The target is 7-cyano-7-deazaguanine synthase from Hahella chejuensis, an enzyme in the pathway to the tRNA nucleoside queuosine.

Target sequence: MNQSDTSLIPNRAVAIFSGGMDSFTLLNELVQEGKEVFALSFNYGQRHSKELECARQVCESLNIAHKIIDITAINSLLAGSSLTDDIQVPEGHYEEENMKSTVVPNRNMILLSLAIGYAVSLKAEAVYYGAHGGDHAIYPDCRPAFVEIMSEASKLANYEPVEVRAPYLYETKIEILRRGLALGLDYGQTWTCYNGREKACGKCGSCVERLEAFDKNDATDPLAYESVCTG

Its binding site centred on a largely polar pocket lined by His48, Arg107, Tyr139, Asp141 and Tyr194. Around this lay Met99 and Lys100, a nonpolar patch at Ala137 and Ile138, and a loop and helix running from Lys203 to Glu212. The starting design was a helical minibinder of 77 residues whose C-terminal end entered the pocket.

Starting sequence: MTEEERKFERFLENLKEAIMKAGFTEEEAEEIVDYLSAMEGYFSVFKANYGEDALDNPEAYKEYFIFIIESLYYSSI

Predicted starting complex, target first:
């Protein structure tokens, strides 16, 4: 009667939650779907703590189990990477022909591997992360083929198959935000700016895309900005 | 084609060149530029930070591309 396939707890999932707008939308959509969500955030020595503080506050307000895991010890393996804000790109680095490997590190494979281990310990059926269609052009660890292979590796590596899922793989940031606005989500609870100042800078790639997403949804971003550049 | 549209096309061409010089293939660079071109804010921010006289300055594009990619990847999880 009771089979080994019942050893995974149905609808239990780990969600990688950075405190940014895409993972915030994902976390809330999983909760709305009735998932038992365990949020996992990482301190990898990022430039500032604003996203992690947003993540902590969101999980507290939603009564979601949340772990923040310190993985700063791995930074010595990632020397010359832009993974942390304490690592300056080496002088002359951006002038070299092969700098793309420096500015696009293998971060998500590392984070997913840790999340899979956590999911196994929880008997969760899946790990979720917020990679989206816009990331494909630039980041190999956000592409559909990567997600598929990572999920297959997870299923093969464990007695109980844990899936890797990225629901937004074929969606734009505009579409993801539209989903969250339809749910009435308050994006003032999120932070996406590369800089950790009092206001979002309005100039980094994250700010540009966030502001564009709000504009295309005819909505106003609740964050304060140092500058807003519109055409 | 308006002057602003001509400047935008020039921005995209010069951005593609900078991406290729960074070690990306032409196909990769074209895909990245296609993605970025769908966002109106990238050109506006470039002009605001570097000025119109930087439209033909290769160093401005290199710096801008690196900043964009680093900031997007930082927040991509």
């Amino acid at each position: 009667m009771n089979q080994s396939d019942t050893s995974l707890i149905p609808n239990r999932a780990v969600a990688i939650f950075s405190g940014g707008m895409d993972s915030f939308t994902l976390l809330n959509e999983l909760v709305q779907e009735g998932k038992e969500v365990f949020a996992l955030s990482f301190n990898y020595g990022q430039r500032h703590s604003k996203e992690l503080e947003c993540a902590r506050q969101v999980c507290e307000s939603l009564n979601i189990a949340h772990k923040i895991i310190d993985i700063t010890a791995i930074n010595s393996l990632l020397a010359g990477s832009s993974l942390t804000d304490d690592i300056q790109v080496p002088e002359g680095h951006y002038e070299e022909e092969n700098m793309k490997s420096t500015v696009v590190p293998n971060r998500n494979m590392i984070l997913l591997s840790l999340a899979i281990g956590y999911a196994v310990s929880l008997k969760a059926e899946a790990v979720y992360y917020g990679a989206h269609g816009g990331d494909h052009a630039i980041y190999p660890d956000c592409r559909p083929a990567f997600v598929e292979i990572m999920s297959e590796a997870s299923k093969l590596a464990n007695y109980e198959p844990v899936e890797v899922r990225a629901p937004y793989l074929y969606e734009t940031k505009i579409e993801i935000l539209r989903r969250g606005l339809a749910l009435g989500l308050d994006y003032g609870q999120t932070w996406t700016c590369y800089n950790g100042r009092e206001k979002a800078c309005g100039k980094c790639g994250s700010c540009v895309e966030r502001l564009e997403a709000f504009d295309k949804n005819d909505a106003t971003d609740p964050l304060a900005y140092e500058s807003v550049c519109t055409g | 084609m308006t002057e602003e549209e001509r400047k935008f096309e020039r921005f995209l061409e010069n951005l593609k060149e900078a991406i290729m010089k960074a070690g990306f293939t032409e196909e990769e660079a074209e895909e990245i530029v296609d993605y970025l071109s769908a966002m109106e804010g990238y050109f506006s921010v470039f002009k605001a930070n570097y000025g119109e006289d930087a439209l033909d300055n290769p160093e401005a594009y290199k710096e801008y591309f690196i900043f964009i990619i680093e900031s997007l990847y930082y927040s991509s999880i």

All structures and binding effects described here were predicted, and none was measured. Each step made one or more replacements in the best design so far.

## Step 1: Ala22Ile and Leu72Met

Ala22Ile with Leu72Met left predicted binding about the same, so the starting design stayed. In the binder's first helix, the larger Ile22 reached target Lys100 as well as Met99. In its last helix, Met72 kept the leucine's contacts with target Gly205 and Glu209 but lost Tyr139. A small gain may have offset a small loss.

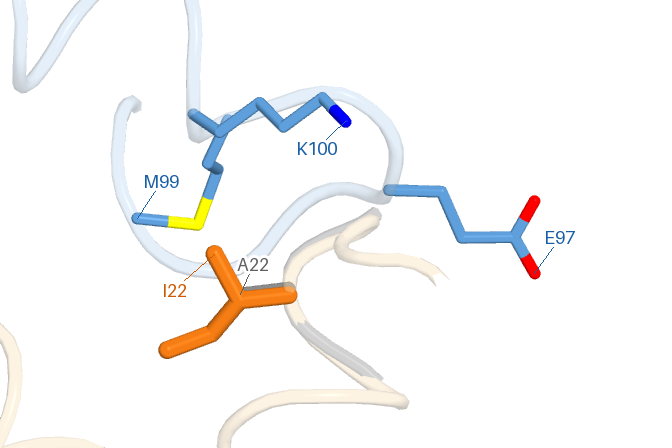
Ala22Ile is shown with the old side chain in gray, the new one in orange and target Glu97, Met99 and Lys100 in blue. In every panel, a dashed line is a polar contact in that particular model; only those that persist from model to model count as bonds in the text.

## Step 2: Met39Val

Met39Val came out ahead in the prediction and was carried forward. In the loop after the binder's second helix, methionine had lain against target Glu209 and Glu212, whereas valine retained only Glu212. The contacts do not readily explain the gain, although a shorter, less flexible side chain may be easier to hold in place.

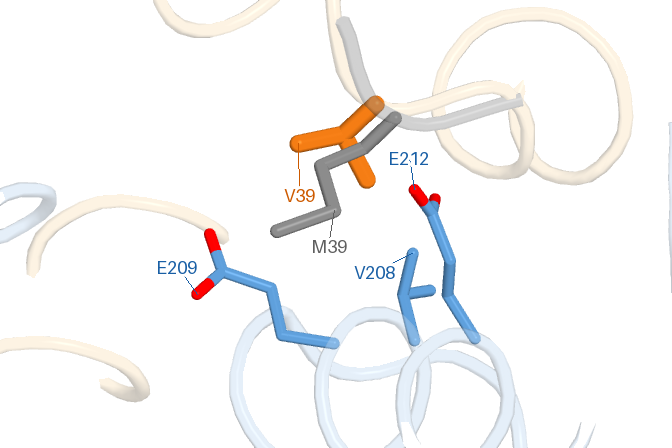
Met39Val is shown beside target Val208, Glu209 and Glu212.

## Step 3: Ala48Glu and Phe67Tyr

With Ala48Glu and Phe67Tyr, the prediction was essentially unchanged, and the pair was set aside. Glu48, in the binder's third helix, formed a salt bridge with target Lys203. Tyr67 hydrogen-bonded to target Asn195 and met Tyr194, but gave up the phenylalanine's contacts with Val89, Pro90 and Lys203. New polar bonds need not help, since their partners must first shed water.

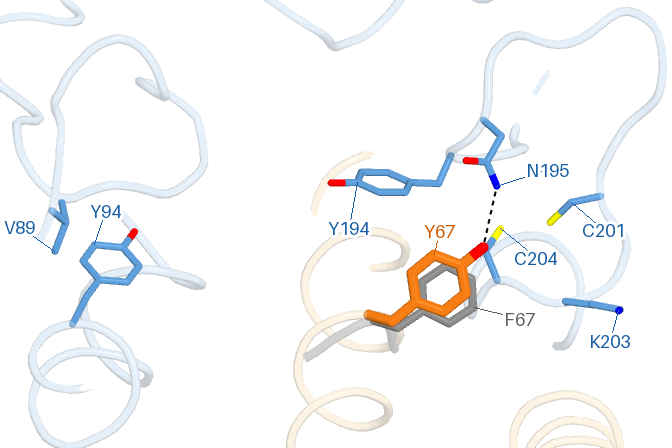
Phe67Tyr is shown among target Val89, Tyr194, Asn195, Lys203 and Cys204.

## Step 4: Lys62Ile and Tyr74Ala

The design with Lys62Ile and Tyr74Ala was predicted to bind far more weakly and was dropped. Binder Tyr74 had filled the space among target Gln46, His48, Glu51 and Tyr194, hydrogen-bonding to His48. Alanine reached only Tyr194. Binder position 62 merely grazed the target before and after, so the missing ring is the likelier cause, though it was not tested alone.

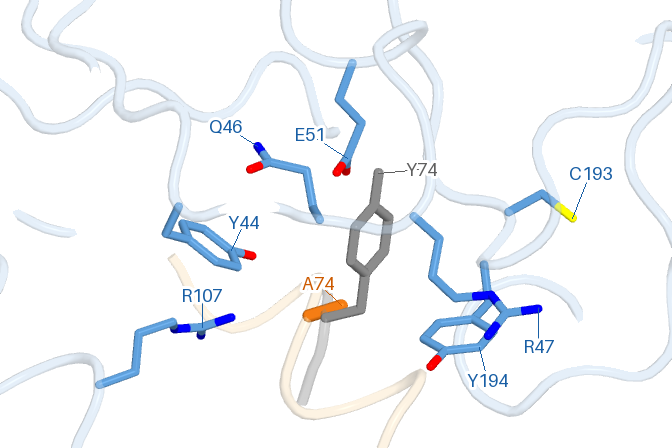
Tyr74Ala is shown with target Gln46, Glu51, Arg107 and Tyr194.

## Step 5: Glu31Met and Tyr50Trp

Glu31Met and Tyr50Trp made little difference to predicted binding and were not kept. Binder residue 31 only brushed the surface near target Ala137 in either form, and residue 50 had no consistent partner. The new side chains probably lay too far out to bury much surface.

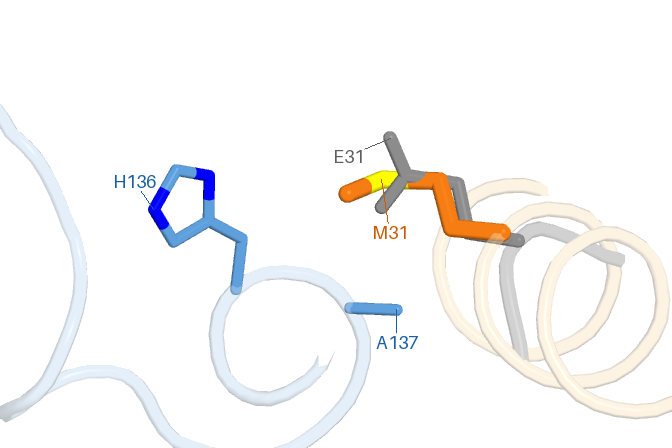
Glu31Met is shown near target His136 and Ala137.

## Step 6: Phe24Glu and Gly41Trp

Phe24Glu with Gly41Trp came out behind in the prediction and was discarded. Binder Phe24 had rested against target Lys100, but glutamate found no lasting contact despite its complementary charge, and binder Glu28 lost its salt bridge to that lysine. Trp41 spread over target residues including Val208, Leu211 and Glu212, and the binder shifted. Either the lost ring or the added bulk could have been responsible.

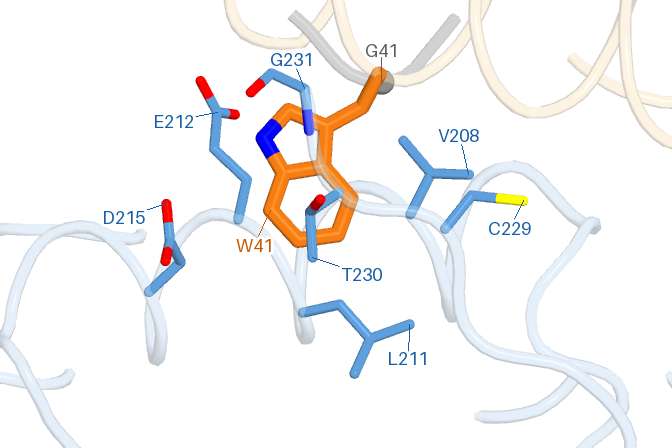
Gly41Trp is shown against target Val208, Leu211, Glu212, Asp215 and Cys229.

## Step 7: Phe67Tyr

On its own, Phe67Tyr was predicted to bind about as well as the best design so far, which stayed in place. The new hydroxyl again bonded to target Asn195, while the ring exchanged Val89, Pro90 and Lys203 for Tyr194. The two arrangements appeared to be of similar value.

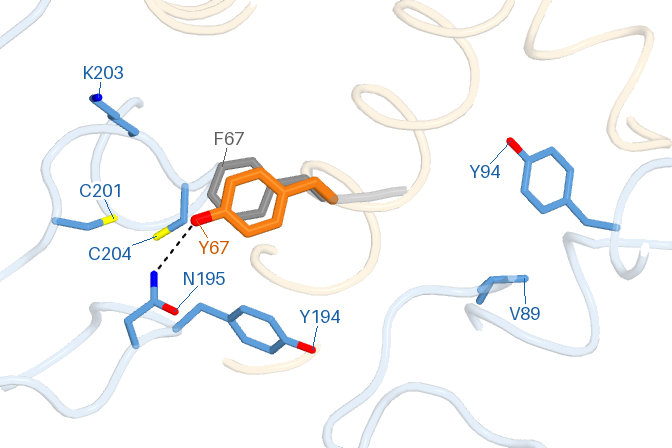
Phe67Tyr is shown with target Val89, Tyr194, Asn195 and Cys204.

## Step 8: Ala38Gly, Val39Ile and Phe67Tyr

Together, Ala38Gly, Val39Ile and Phe67Tyr came out slightly ahead in the prediction, and all three were kept. Ile39, one carbon larger than valine, reached target Glu209 as well as Glu212. Binder residue 38 remained marginal to the interface, and Tyr67 bonded to target Asn195. Since that tyrosine had been neutral alone, the small gain probably involved position 38, position 39 or the combination.

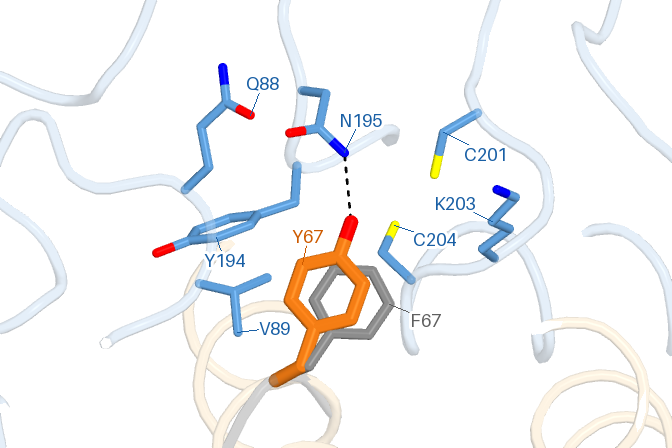
Phe67Tyr is shown amid target Gln88, Val89, Tyr194, Asn195 and Cys204.

## Step 9: Ala22Val and Ile32Val

Ala22Val and Ile32Val gave a design predicted to bind slightly more tightly, which became the best design so far. Val22 stayed against target Met99 and made backbone hydrogen bonds with Met99 and Lys100. The smaller Val32 still touched target Ile138. Alanine at position 22 had made the same bonds in the starting design, so they are an uncertain explanation.

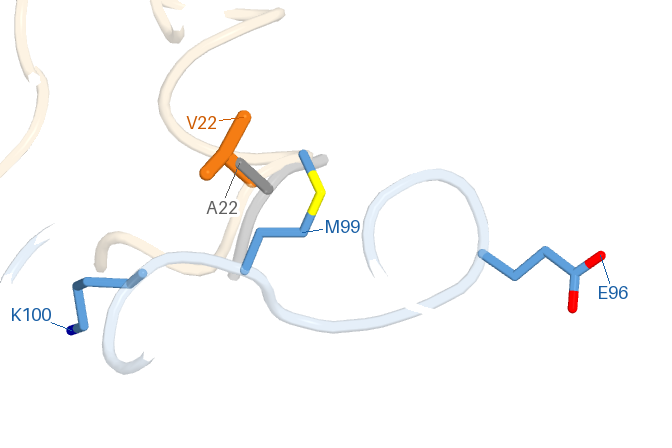
Ala22Val is shown beside target Glu96, Met99 and Lys100.

## Step 10: Tyr67Phe and Glu70Leu

Tyr67Phe combined with Glu70Leu was predicted to bind worse, and neither was retained. Both removed polar groups from the binder's last helix. Residue 67 lost its hydrogen bond to target Asn195 and residue 70 its bond to Tyr194, with the leucine lying against Val89 instead. Neither position now touched target Tyr194, and that joint loss may account for the decline.

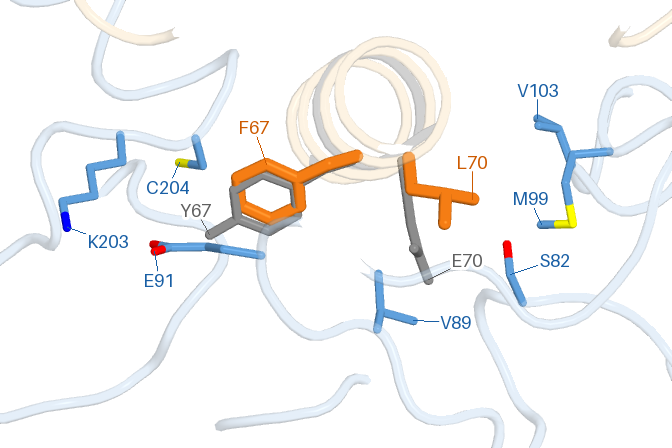
Tyr67Phe and Glu70Leu are shown with target Ser82, Val89, Glu91 and Cys204.

## Step 11: Val22Trp, Gly23Leu and Lys47Leu

Val22Trp, Gly23Leu and Lys47Leu came out far behind in the prediction and were dropped. Binder Val22 and Gly23 had used their backbones to bond with the target at Met99 and Lys100, while binder Lys47 was peripheral. The variant could not be placed reliably, so its contacts are unknown. Bulky side chains may have disrupted the turn after the first helix, where glycine allows unusual backbone angles.

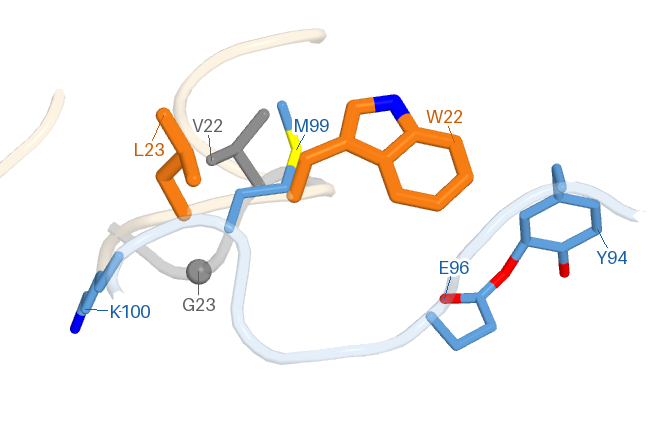
Val22Trp and Gly23Leu are shown near target Tyr94, Glu96, Met99 and Lys100, with the old binder laid onto the new pose.

## Step 12: Glu40Asn and Lys47Asn

Predicted binding held level after Glu40Asn and Lys47Asn, which were not adopted. Asn40 only skimmed target Glu212 and Lys216, and Asn47 lost the lysine's faint contact with target Gly231. These two charges on the binder's third helix seemed to contribute little.

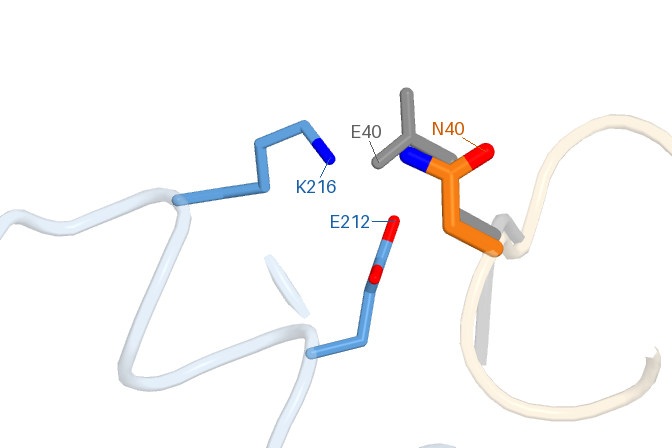
Glu40Asn is shown near target Glu212 and Lys216.

## Step 13: Val32Ile

The reversal Val32Ile made no real difference in the prediction, so valine stayed. Isoleucine touched target Ala137 in addition to Ile138, but this patch apparently accepted either branched side chain. That suggests the slight gain in step 9 owed more to binder Val22.

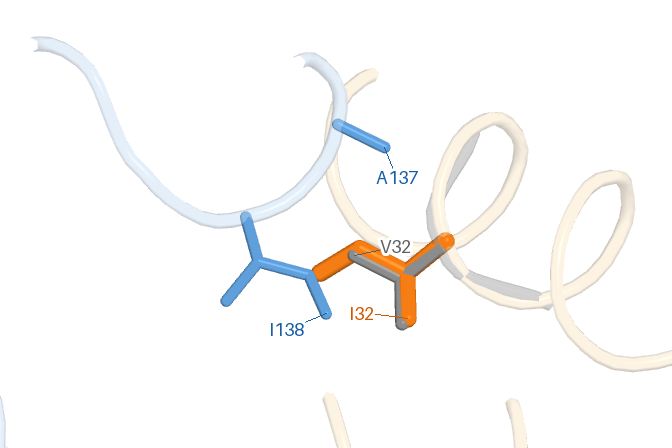
Val32Ile is shown against target Ala137 and Ile138.

## Step 14: Glu31Gly and Ile39His

Glu31Gly with Ile39His roughly tied with the best design so far in the prediction and was set aside. Gly31 lost most of the contact with target Ala137. His39 gave up target Glu209 but hydrogen-bonded to Glu212, which suggests that a polar side chain can also suit this acidic surface.

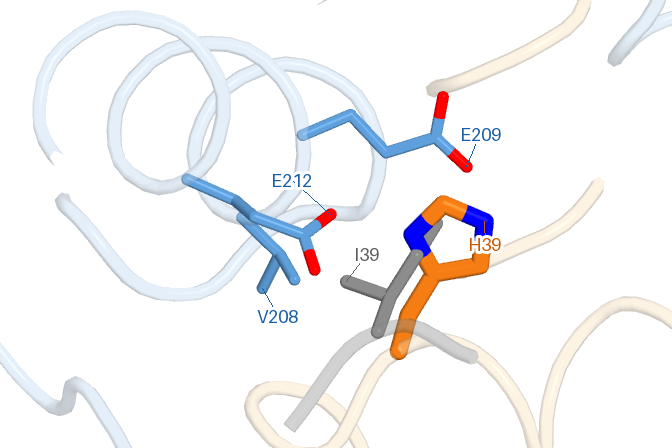
Ile39His is shown beside target Val208, Glu209 and Glu212.

## Step 15: Ala48Glu and Ile69Met

With Ala48Glu and Ile69Met, the design was predicted to bind better, and both were carried forward. Glu48 again formed a salt bridge with target Lys203. Met69 kept the isoleucine's contacts with target Val103 and Ile138 and its backbone bond to Tyr139. Glu48 had brought no gain in step 3, hinting that flexible methionine fitted better, but the designs differed elsewhere and neither replacement was tested alone.

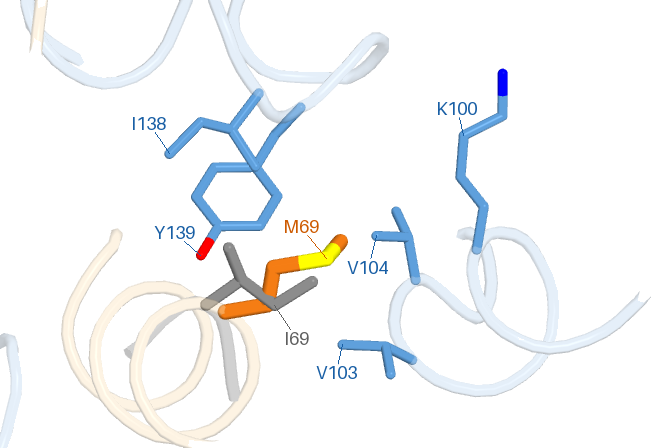
Ile69Met is shown among target Val103, Val104, Ile138 and Tyr139.

## Step 16: Tyr67His and Tyr73Ile

Tyr67His and Tyr73Ile put the design behind in the prediction and were discarded. Binder Tyr73 had reached into the pocket, hydrogen-bonding to target Asp141 and the backbone of Arg107. Isoleucine preserved the bonds made by the binder's backbone but lost those made by the hydroxyl. His67 lost target Tyr194 and Asn195, so both replacements may have contributed.

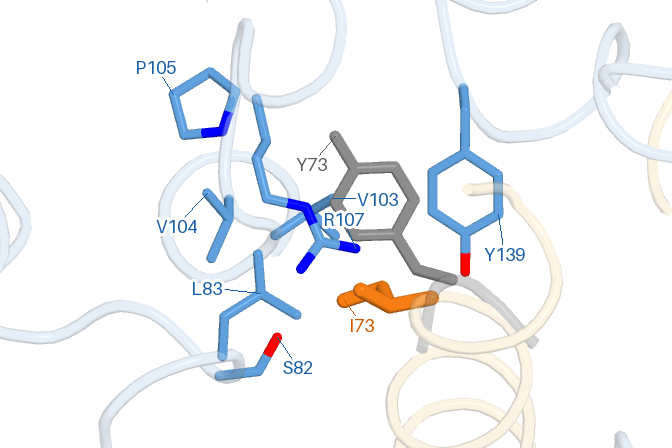
Tyr73Ile is shown with target Leu83, Val103, Pro105, Arg107 and Tyr139.

## Step 17: Phe24Asp, Leu72Ser and Tyr73Leu

The combination of Phe24Asp, Leu72Ser and Tyr73Leu was predicted to bind far worse and was dropped. Leu73 retained only Tyr139 of the tyrosine's target partners. Ser72 bonded to the backbone of target Ser206 but lost Tyr139 and Glu209. Asp24, like glutamate earlier, failed to engage target Lys100. Losses in the pocket and at its edge probably added up.

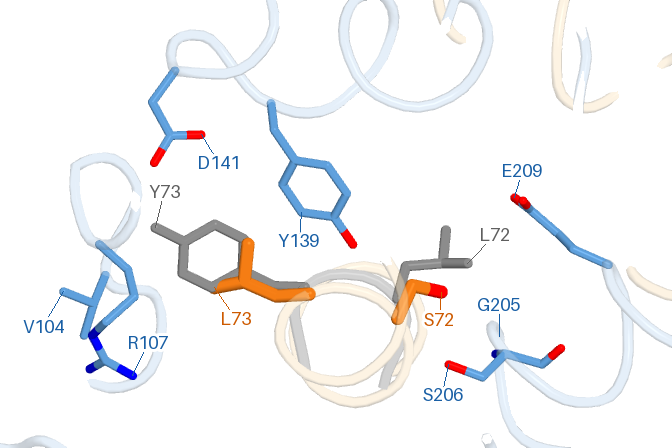
Tyr73Leu and Leu72Ser are shown with target Arg107, Tyr139, Asp141, Ser206 and Glu209.

## Step 18: Lys21Glu, Asn49Met and Glu70Leu

Lys21Glu, Asn49Met and Glu70Leu left the prediction about even and were not kept. Glu21 hardly reached the target, and Met49 traded a hydrogen bond to target Lys203 for contact with Pro90 and Lys203. Leu70 kept target Ser82 and Val103 and added Val89 and Tyr194. Leucine thus seemed tolerable here, with binder Tyr67 present, although the accompanying replacements could have masked a cost.

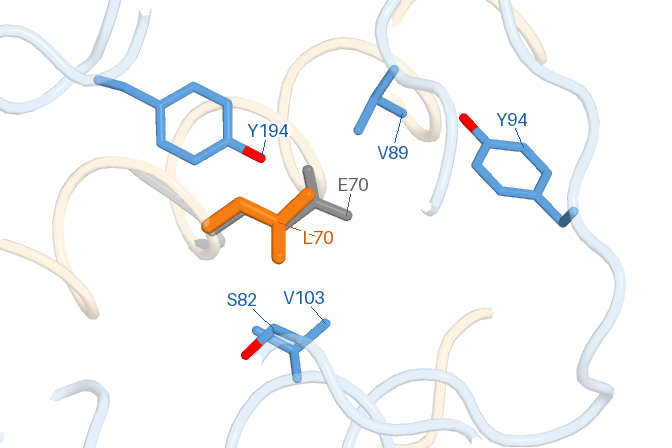
Glu70Leu is shown among target Ser82, Val89, Tyr94, Val103 and Tyr194.

## The final design and what the target wants

The best design overall came from step 15. It carried Ala22Val, Ile32Val, Ala38Gly, Met39Ile, Ala48Glu, Phe67Tyr and Ile69Met, and was predicted to bind far better than the start, with moderate confidence in the modelled interface.

Final sequence: MTEEERKFERFLENLKEAIMKVGFTEEEAEEVVDYLSGIEGYFSVFKENYGEDALDNPEAYKEYFIYIMESLYYSSI

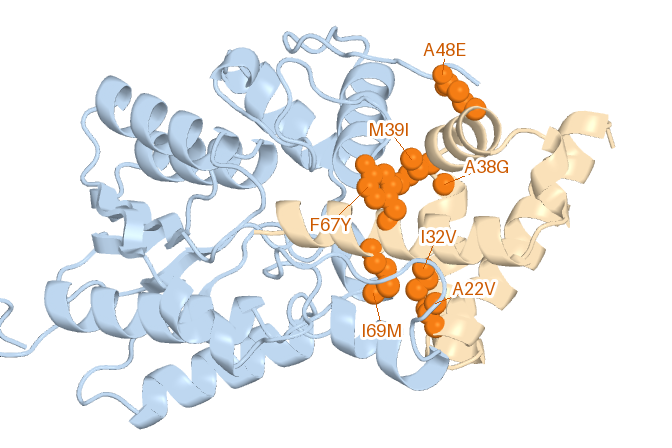
The final complex is shown with the target in pale blue, the binder in pale orange and side chains that differ from the start as orange spheres.

The predictions favored a last helix that placed tyrosines at binder positions 73 and 74, where the rings filled the pocket and the hydroxyls could reach target Asp141, His48 and Glu51. Nearby, they favored leucine or methionine at 72, tyrosine or phenylalanine at 67, and methionine at 69 together with a glutamate at 48 facing target Lys203.

Around the pocket, the preferred designs had binder Val22, Gly23 and Phe24 against target Met99 and Lys100, valine or isoleucine at 32, and a side chain less flexible than methionine at 39. Replacements at binder positions 31, 40 and 50 appeared to matter little.

The changes to avoid, all inferred from combined replacements, were removing either pocket tyrosine, making position 24 acidic, adding bulk at 22 and 23 or at 41, and stripping the polar groups from 67 and 70 together.